# Editing an antibody Fv against a BON domain-containing protein

Target, a BON domain-containing protein: MSEINVSAEDGYEPGLYEIRLKGHLDTRWADQFEGMSFTHESDGTTLLSGLVADQAALHGMLRKVRDLVLPLVSVIQVDRKQVED

Starting Fv: VH: EVQLQESGPSLVKPSQTLSLTCSVTGDSYSLGPLSWIRKFPGNKLEYMGYISPSGRTYYHPSLKSRISITRDTSKNQHYLQLSSVTTEDTATYYCANQQGRYWGEGTLVTVSA VL: DIVLTQSPATLSVTPGDSVSLSCRASQSVSGYLHWYQQKSHESPRLLIKYASILESGIPSRFSGSGSGTDFTLSINSVETEDFGMYFCQQSQNQARTFGGGTKLEIK

Predicted starting complex, target first:
Amino acid sequence: MSEINVSAEDGYEPGLYEIRLKGHLDTRWADQFEGMSFTHESDGTTLLSGLVADQAALHGMLRKVRDLVLPLVSVIQVDRKQVED
Amino acid sequence: EVQLQESGPSLVKPSQTLSLTCSVTGDSYSLGPLSWIRKFPGNKLEYMGYISPSGRTYYHPSLKSRISITRDTSKNQHYLQLSSVTTEDTATYYCANQQGRYWGEGTLVTVSA
Amino acid sequence: DIVLTQSPATLSVTPGDSVSLSCRASQSVSGYLHWYQQKSHESPRLLIKYASILESGIPSRFSGSGSGTDFTLSINSVETEDFGMYFCQQSQNQARTFGGGTKLEIK
Repeated sequence: MSEINVSAEDGYEPGLYEIRLKGHLDTRWADQFEGMSFTHESDGTTLLSGLVADQAALHGMLRKVRDLVLPLVSVIQVDRKQVED
Repeated sequence: EVQLQESGPSLVKPSQTLSLTCSVTGDSYSLGPLSWIRKFPGNKLEYMGYISPSGRTYYHPSLKSRISITRDTSKNQHYLQLSSVTTEDTATYYCANQQGRYWGEGTLVTVSA
Repeated sequence: DIVLTQSPATLSVTPGDSVSLSCRASQSVSGYLHWYQQKSHESPRLLIKYASILESGIPSRFSGSGSGTDFTLSINSVETEDFGMYFCQQSQNQARTFGGGTKLEIK
């Protein structure tokens, strides 16, 4: 028996995301990206990884990323958290 | 609540491969990348590497030729393999999320003839 | 590797004392410096992230300061449950490193 999946892209489902930036991120952004891990990789990029609560939080995060002078390399949703009873 | 637990043999002979499993229970979505860290006798901690949720890996250069970090998402398990071990690899091995909030209990591995 | 030097190696205090633990990096780690506590037979416990941000659930008597190469963990009015090892850890690059630790012990 399959559950009815919430199919909306309107931001009510949490998701695990990886966001890559070209360059190294200033630590002053740590509180604006709460819940994300920051990894400086040897190719000169920063990997942000963690759970993003909903689509509104994702869009807010991407606005903050655009305000960083670091080019956005990729945004990948790795997994989608499902609501279960 | 997330819980991490290391498992594997407590004794490994020199030149063999050390293989450990990190089992994740609870809501694994809050973990992000998963790291392996070891603590040597004398309280020295060494960061070994990580695997990200999308499968990106990092290995510390001192271990790069001997280490493999993998995962099986269907079992919520992560794996550490360290080849060609010597007595200097005797340590307590931990898995932890990269943010450092969640750690396993650690498992002592002794490398001895 | 970035070397983190912690001092003192051992700090003997009476409960109620206020203390500061030092971590000095061999090169700048900017604000990518984190503090852990490890008590006997326990796993490390994150206290402070990014030099000065208190981890959720950690008592407010813990605080962190510093940037670049010199960092301080402060414990205001040490309690008996605070005795144990304290480690700093940098994440400025992927080759994360730990300091050698400071043992906080009862006088």

The site lay across a set of target strands, including L16 to R20, S37 to E41, and L47, S49 and L51. Loops and a helix carrying T27, A30 and D31 bordered it. In the starting model, VH covered much of the strand surface, while VL reached the helix and the stretch from F38 to S42.

All structures and binding outcomes here were computational estimates, and none was measured. Binder residues carry VH or VL, and residues without a chain label belong to the target. Numbering is sequential along each chain and follows no antibody scheme. Each variant was built on and compared with the reference, the best design up to that point.

## The polar contacts at E18 and E41

The first variant was VH Y29N + VH S54R + VL Q94F. VH Y29 had rested against L51 and R80, and VH S54 had hydrogen-bonded to E18 through both backbone and side chain. VL Q94 had lain against E41 and hydrogen-bonded to H40 and S42.

The predicted change in binding was a large decrease. The complex could not be modelled reliably, so no new contacts could be read. Losing side-chain hydrogen bonds at two separate places may have contributed, but no single edit could be blamed.

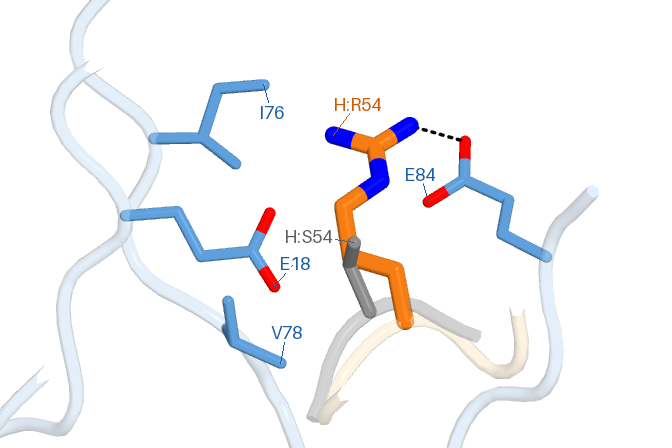
VH S54R is shown near E18, I76 and V78, with the old side chain in gray, the new one in orange and target residues in blue. In every panel, a dashed line is a polar contact in that particular model; some don't hold up in repeat predictions, and the text doesn't count them.

Next came VH D27Y + VH Y50F + VL G31V. VH D27 had made no consistent contact, and VL G31 had only grazed T27. VH Y50 had lain against T39 and hydrogen-bonded to E41.

With these edits, binding would probably have been severely compromised. The Fv found no dependable placement. Phenylalanine lacks the hydroxyl that could bond to E41, and valine restricts the backbone more than glycine, so either might have mattered.

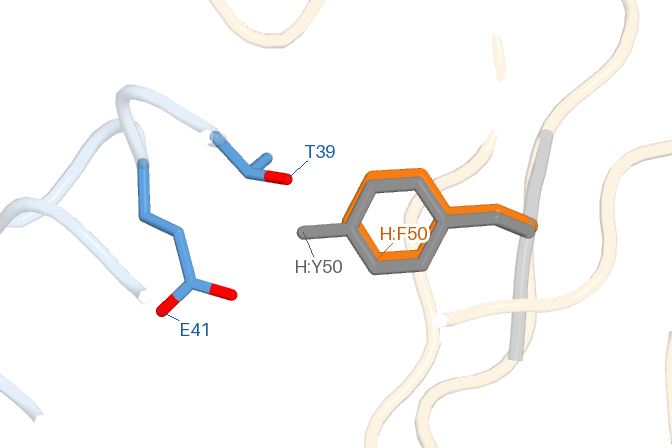
VH Y50F is shown beside T39 and E41, with the variant laid onto the reference pose.

VH Y50K + VH S54N + VL Q94K replaced the residues that had hydrogen-bonded to E41, to E18, and to H40 and S42, respectively.

This variant was predicted to bind far less tightly than the reference, and its position on the target was uncertain. Lysines near the acidic E41 might seem a good match, but the added charge apparently could not make up for disturbing three polar contact points. The starting design remained the reference.

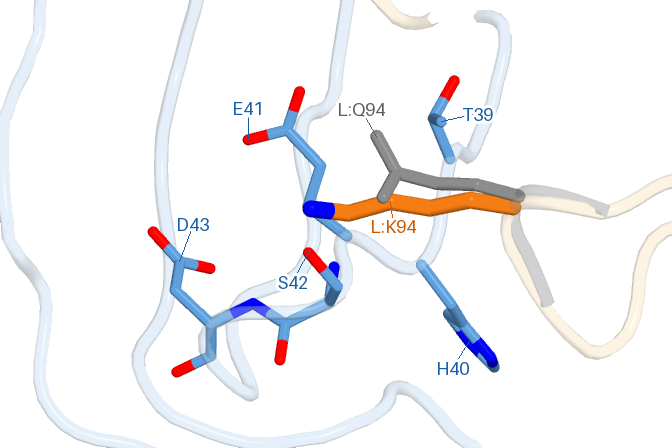
VL Q94K is shown along the target stretch from T39 to D43, with the variant laid onto the reference pose.

## The helix and the neighbouring strands

VL Y50R changed a CDR-L2 tyrosine that had rested on A30 in the helix.

Its predicted binding outperformed the reference. The arginine kept the A30 contact and added salt bridges to D31 and E34, although VL Y32 lost its hydrogen bond to H40. Arginine probably suited this spot because its long stem could cover the alanine while its charged tip reached two acids. This variant became the reference.

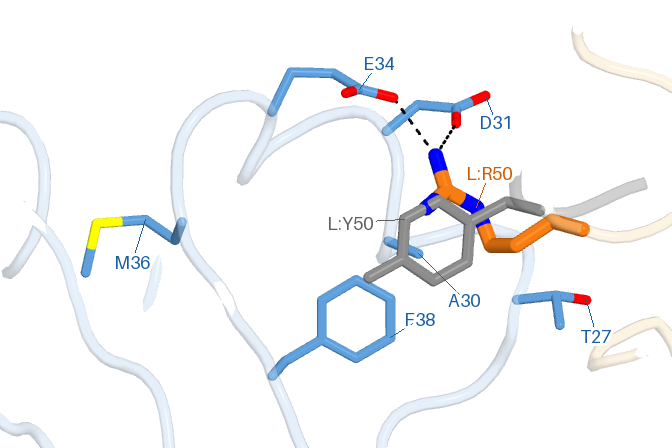
VL Y50R is shown with T27, A30, D31 and E34.

VH P53L + VL Y32F altered both chains. VH P53, in CDR-H2, had touched L16, S49 and V78. VL Y32, in CDR-L1, had sat against T27 and H40 and hydrogen-bonded to the L25 backbone.

The computed effect on binding was an increase. VH L53 lay against E18 and S49 and made a backbone hydrogen bond to E18, plausibly because leucine has the amide hydrogen that proline lacks. VL F32 gave up the L25 bond but nestled among D26, T27, F38 and H40.

Elsewhere, VH P33 and VH Q98 gained contacts with S37, VL R50 reached T27, and VH R56 stopped pressing on R20. The interface seemed to have settled differently, and the gain could not be divided between the edits. Both were carried forward.

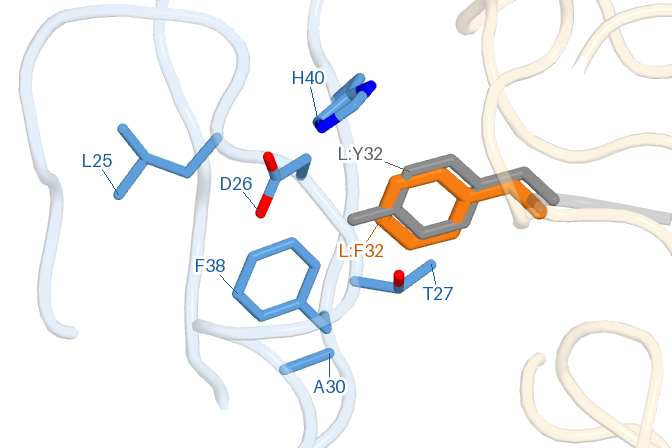
VL Y32F is shown among L25, D26, T27, F38 and H40.

## CDR-H2 over E18 and S49

In VH S28A + VH S52D + VH S54Y, the first serine had no regular target partner, while the other two had both hydrogen-bonded to E18.

Making these edits would probably have weakened binding sharply. No trustworthy complex emerged. An aspartate beside E18 could repel it, and a tyrosine might crowd the space a serine had filled, though neither explanation was tested alone.

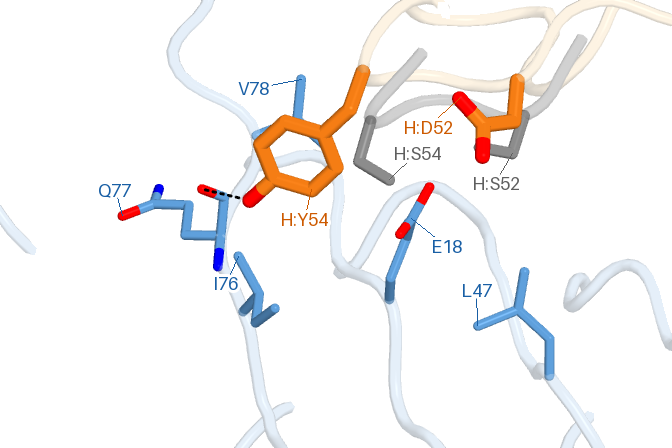
VH S54Y and VH S52D are shown near E18, L47 and V78.

VH L53T replaced the leucine that had lain against E18 and S49 and bonded to E18 through its backbone.

The modelled complex bound much less tightly than the reference. Threonine kept the backbone bond, touched L16 and added hydrogen bonds to E18 and S49. VL Q94 also gained a backbone bond to H40, but VH P33 left S37 and VH R56 again pressed against the like-charged R20. The leucine's nonpolar bulk was probably worth more than the extra hydrogen bonds, whose partners must first shed water. Leucine was retained.

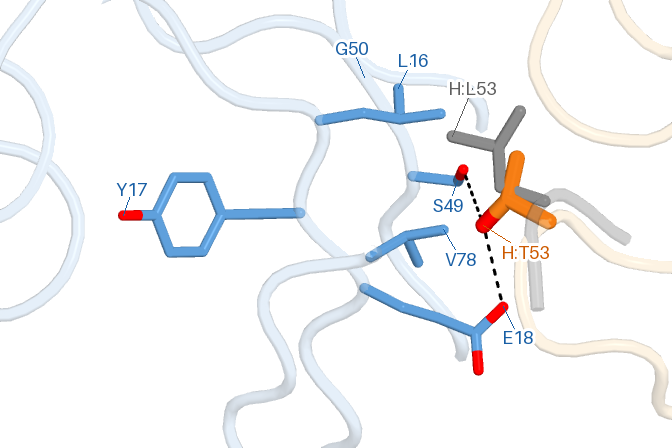
VH L53T is shown with L16, E18 and S49.

## CDR-L1 between T27 and H40

VL F32L exchanged the ring that had contacted D26, T27, F38 and H40 for a branched aliphatic side chain.

In the prediction, this variant underperformed the reference by a wide margin. Leucine reached only T27 and F38. Contacts also disappeared between VH P33 and S37, VH L53 and E18, and VL R50 and T27. Being hydrophobic was apparently not enough, and the broad, flat ring may have helped seat the whole Fv.

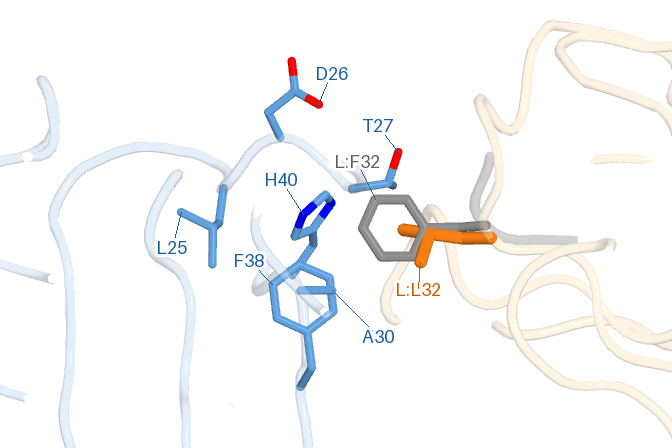
VL F32L is shown with D26, T27, F38 and H40.

VL F32H put a smaller, more polar ring in place of the same phenylalanine, between T27 and H40.

The estimated change in binding was a steep drop. Histidine touched T27 and H40 but missed D26 and F38. VH P33 and VH Q98 lost their S37 contacts, and VH L53 no longer lay against E18. Together with the leucine result, this suggested that the site needed both the size and the nonpolar face of a six-membered ring. VL F32 stayed.

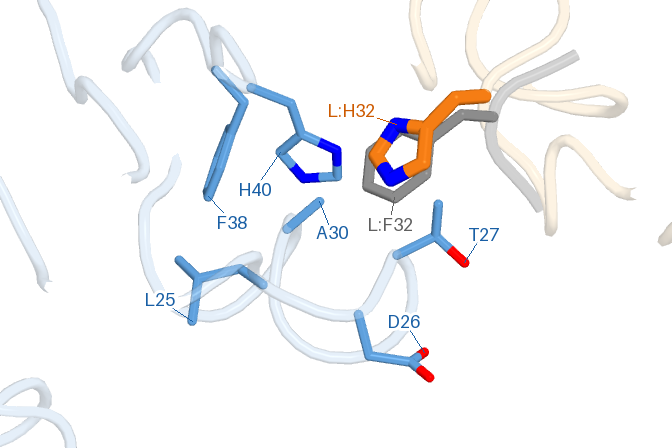
VL F32H is shown with D26, T27, F38 and H40.

## Around the rim and across the strands

VH S28V + VH Y29E + VH S52T edited CDR-H1 and CDR-H2. VH S28 had no lasting contact, VH Y29 by then touched only L51, and VH S52 had hydrogen-bonded to E18.

With this combination, binding would probably have been improved. VH E29 lay against L51 and R80 and formed a salt bridge with R80. VH T52 kept the E18 bond and also touched L47, while VH V28 stayed clear of the target. The charge pair and threonine's extra methyl group were both plausible contributors, but neither was isolated. All three edits entered the reference.

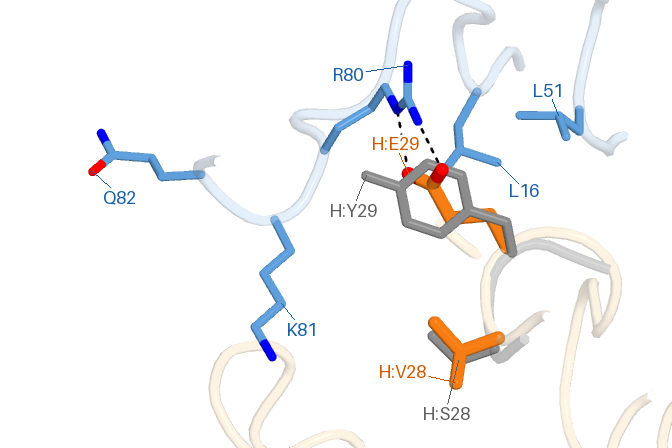
VH Y29E and VH S28V are shown near L51, R80 and K81.

VH R56Y + VL G31L + VL R50A replaced two arginines and the glycine that skimmed T27. VH R56 had formed a salt bridge with E41 while sitting near the positive R20. VL R50 had covered T27 and A30 and paired with D31 and E34.

The variant was expected to bind far less tightly than the reference, and its docking was unresolved. Removing salt bridges on both chains probably outweighed any relief of repulsion from R20, although the leucine could also have interfered.

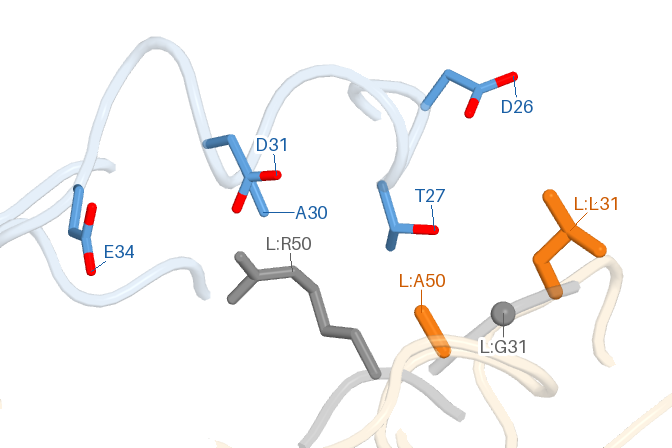
VL R50A and VL G31L are shown beside T27, A30, D31 and E34.

VH Q99D + VL N93E introduced an acid into each CDR3. VH Q99 had leaned on S37, and VL N93 had only brushed H40.

Predicted binding roughly paralleled the reference. VH D99 made only marginal contact with S37, VL E93 remained marginal at H40, and VL Q94 gained a contact with S42. Neither acid found a charged partner, which may explain the small effect. The edits were not kept.

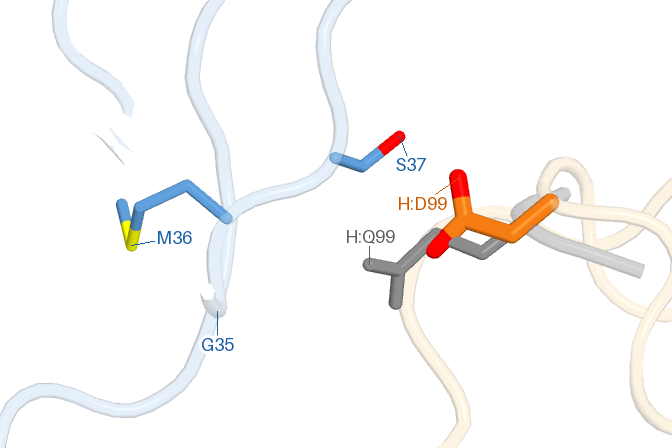
VH Q99D is shown next to G35, M36 and S37.

VH L53D + VH S54E + VL G31L again changed the glycine at the edge of T27, along with adjacent CDR-H2 residues. VH L53 had covered E18, S49 and G50, and both it and VH S54 had hydrogen-bonded to E18.

The calculated change in binding was a large decrease, with no reliable structure to inspect. Placing two carboxylates against E18 was a likely cause, although the effect of VL G31L could not be separated.

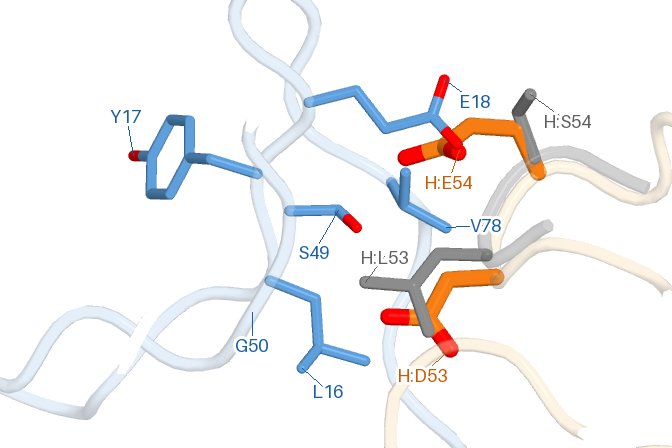
VH L53D and VH S54E are shown near L16, E18 and S49, with the variant laid onto the reference pose.

VL R50Y restored the original tyrosine in place of the arginine that had touched T27 and A30 and formed salt bridges with D31 and E34.

This reversal would probably have compromised binding. Tyrosine still covered T27 and A30, but both salt bridges vanished, as did one between framework residue VL K49 and E34. Since the packing partners were unchanged, charge pairing was the likely advantage of arginine, which was retained.

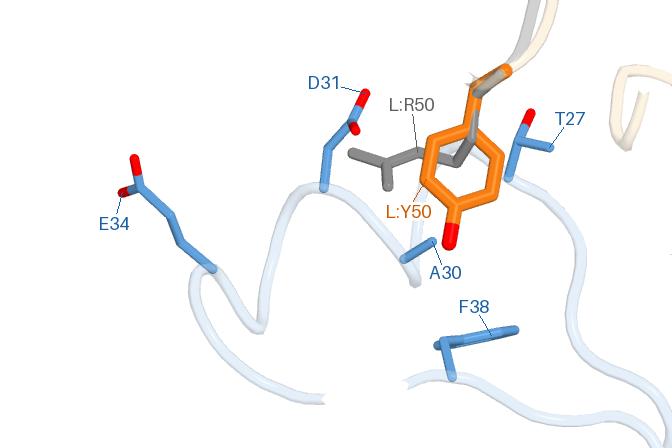
VL R50Y is shown with T27, A30, D31 and E34.

VH Q99I + VL F32M replaced the glutamine on S37 and the ring among D26, T27, F38 and H40.

The complex was predicted to be much weaker than that of the reference, and no convincing arrangement was found. A flexible methionine failing to stand in for the ring would fit the earlier results at VL position 32, but the isoleucine might have shared the blame.

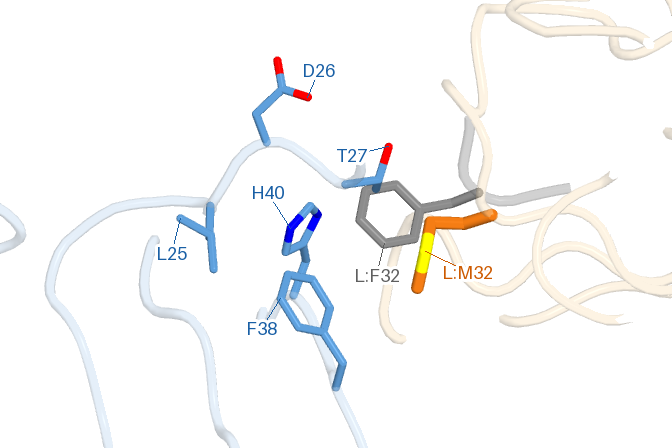
VL F32M is shown with D26, T27, F38 and H40.

## The resulting interface

The best design overall carried VH S28V + VH Y29E + VH S52T + VH P53L + VL Y32F + VL Y50R. Its predicted binding was far better than that of the start, and its interface was modelled with confidence.

Final Fv: VH: EVQLQESGPSLVKPSQTLSLTCSVTGDVESLGPLSWIRKFPGNKLEYMGYITLSGRTYYHPSLKSRISITRDTSKNQHYLQLSSVTTEDTATYYCANQQGRYWGEGTLVTVSA VL: DIVLTQSPATLSVTPGDSVSLSCRASQSVSGFLHWYQQKSHESPRLLIKRASILESGIPSRFSGSGSGTDFTLSINSVETEDFGMYFCQQSQNQARTFGGGTKLEIK

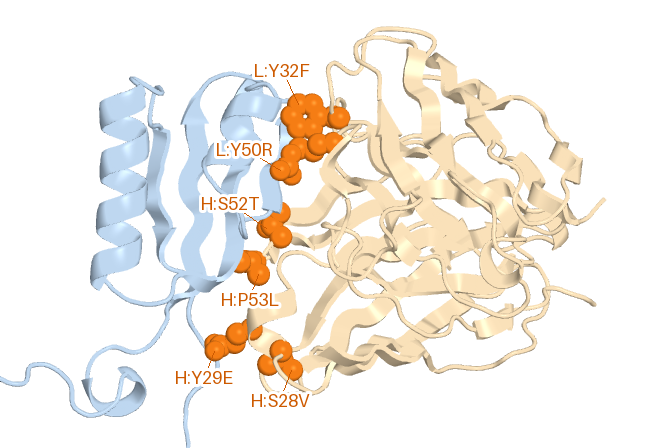
The whole final complex is shown with the target in pale blue, the binder in pale orange and the side chains that differ from the start as orange spheres.

The predictions favored most clearly an arginine at VL 50 facing D31 and E34, a phenylalanine at VL 32 between T27, F38 and H40, and a leucine at VH 53 over E18 and S49. Each was supported by single edits. With less direct support, they favored an acid at VH 29 beside R80 and small hydroxyl side chains at VH 52 and VH 54 for E18.

The best model also kept VH Y50 and VH R56 on E41, VH Q98 on S37 and T39, and VL Q92 and VL Q94 along H40 to S42. The predictions argued against smaller or more polar replacements at VL 32 and VH 53. Combined edits further cautioned against acids facing E18, bulky residues at VH 54 or VL 31, and removing several hydrogen bonds or salt bridges at once.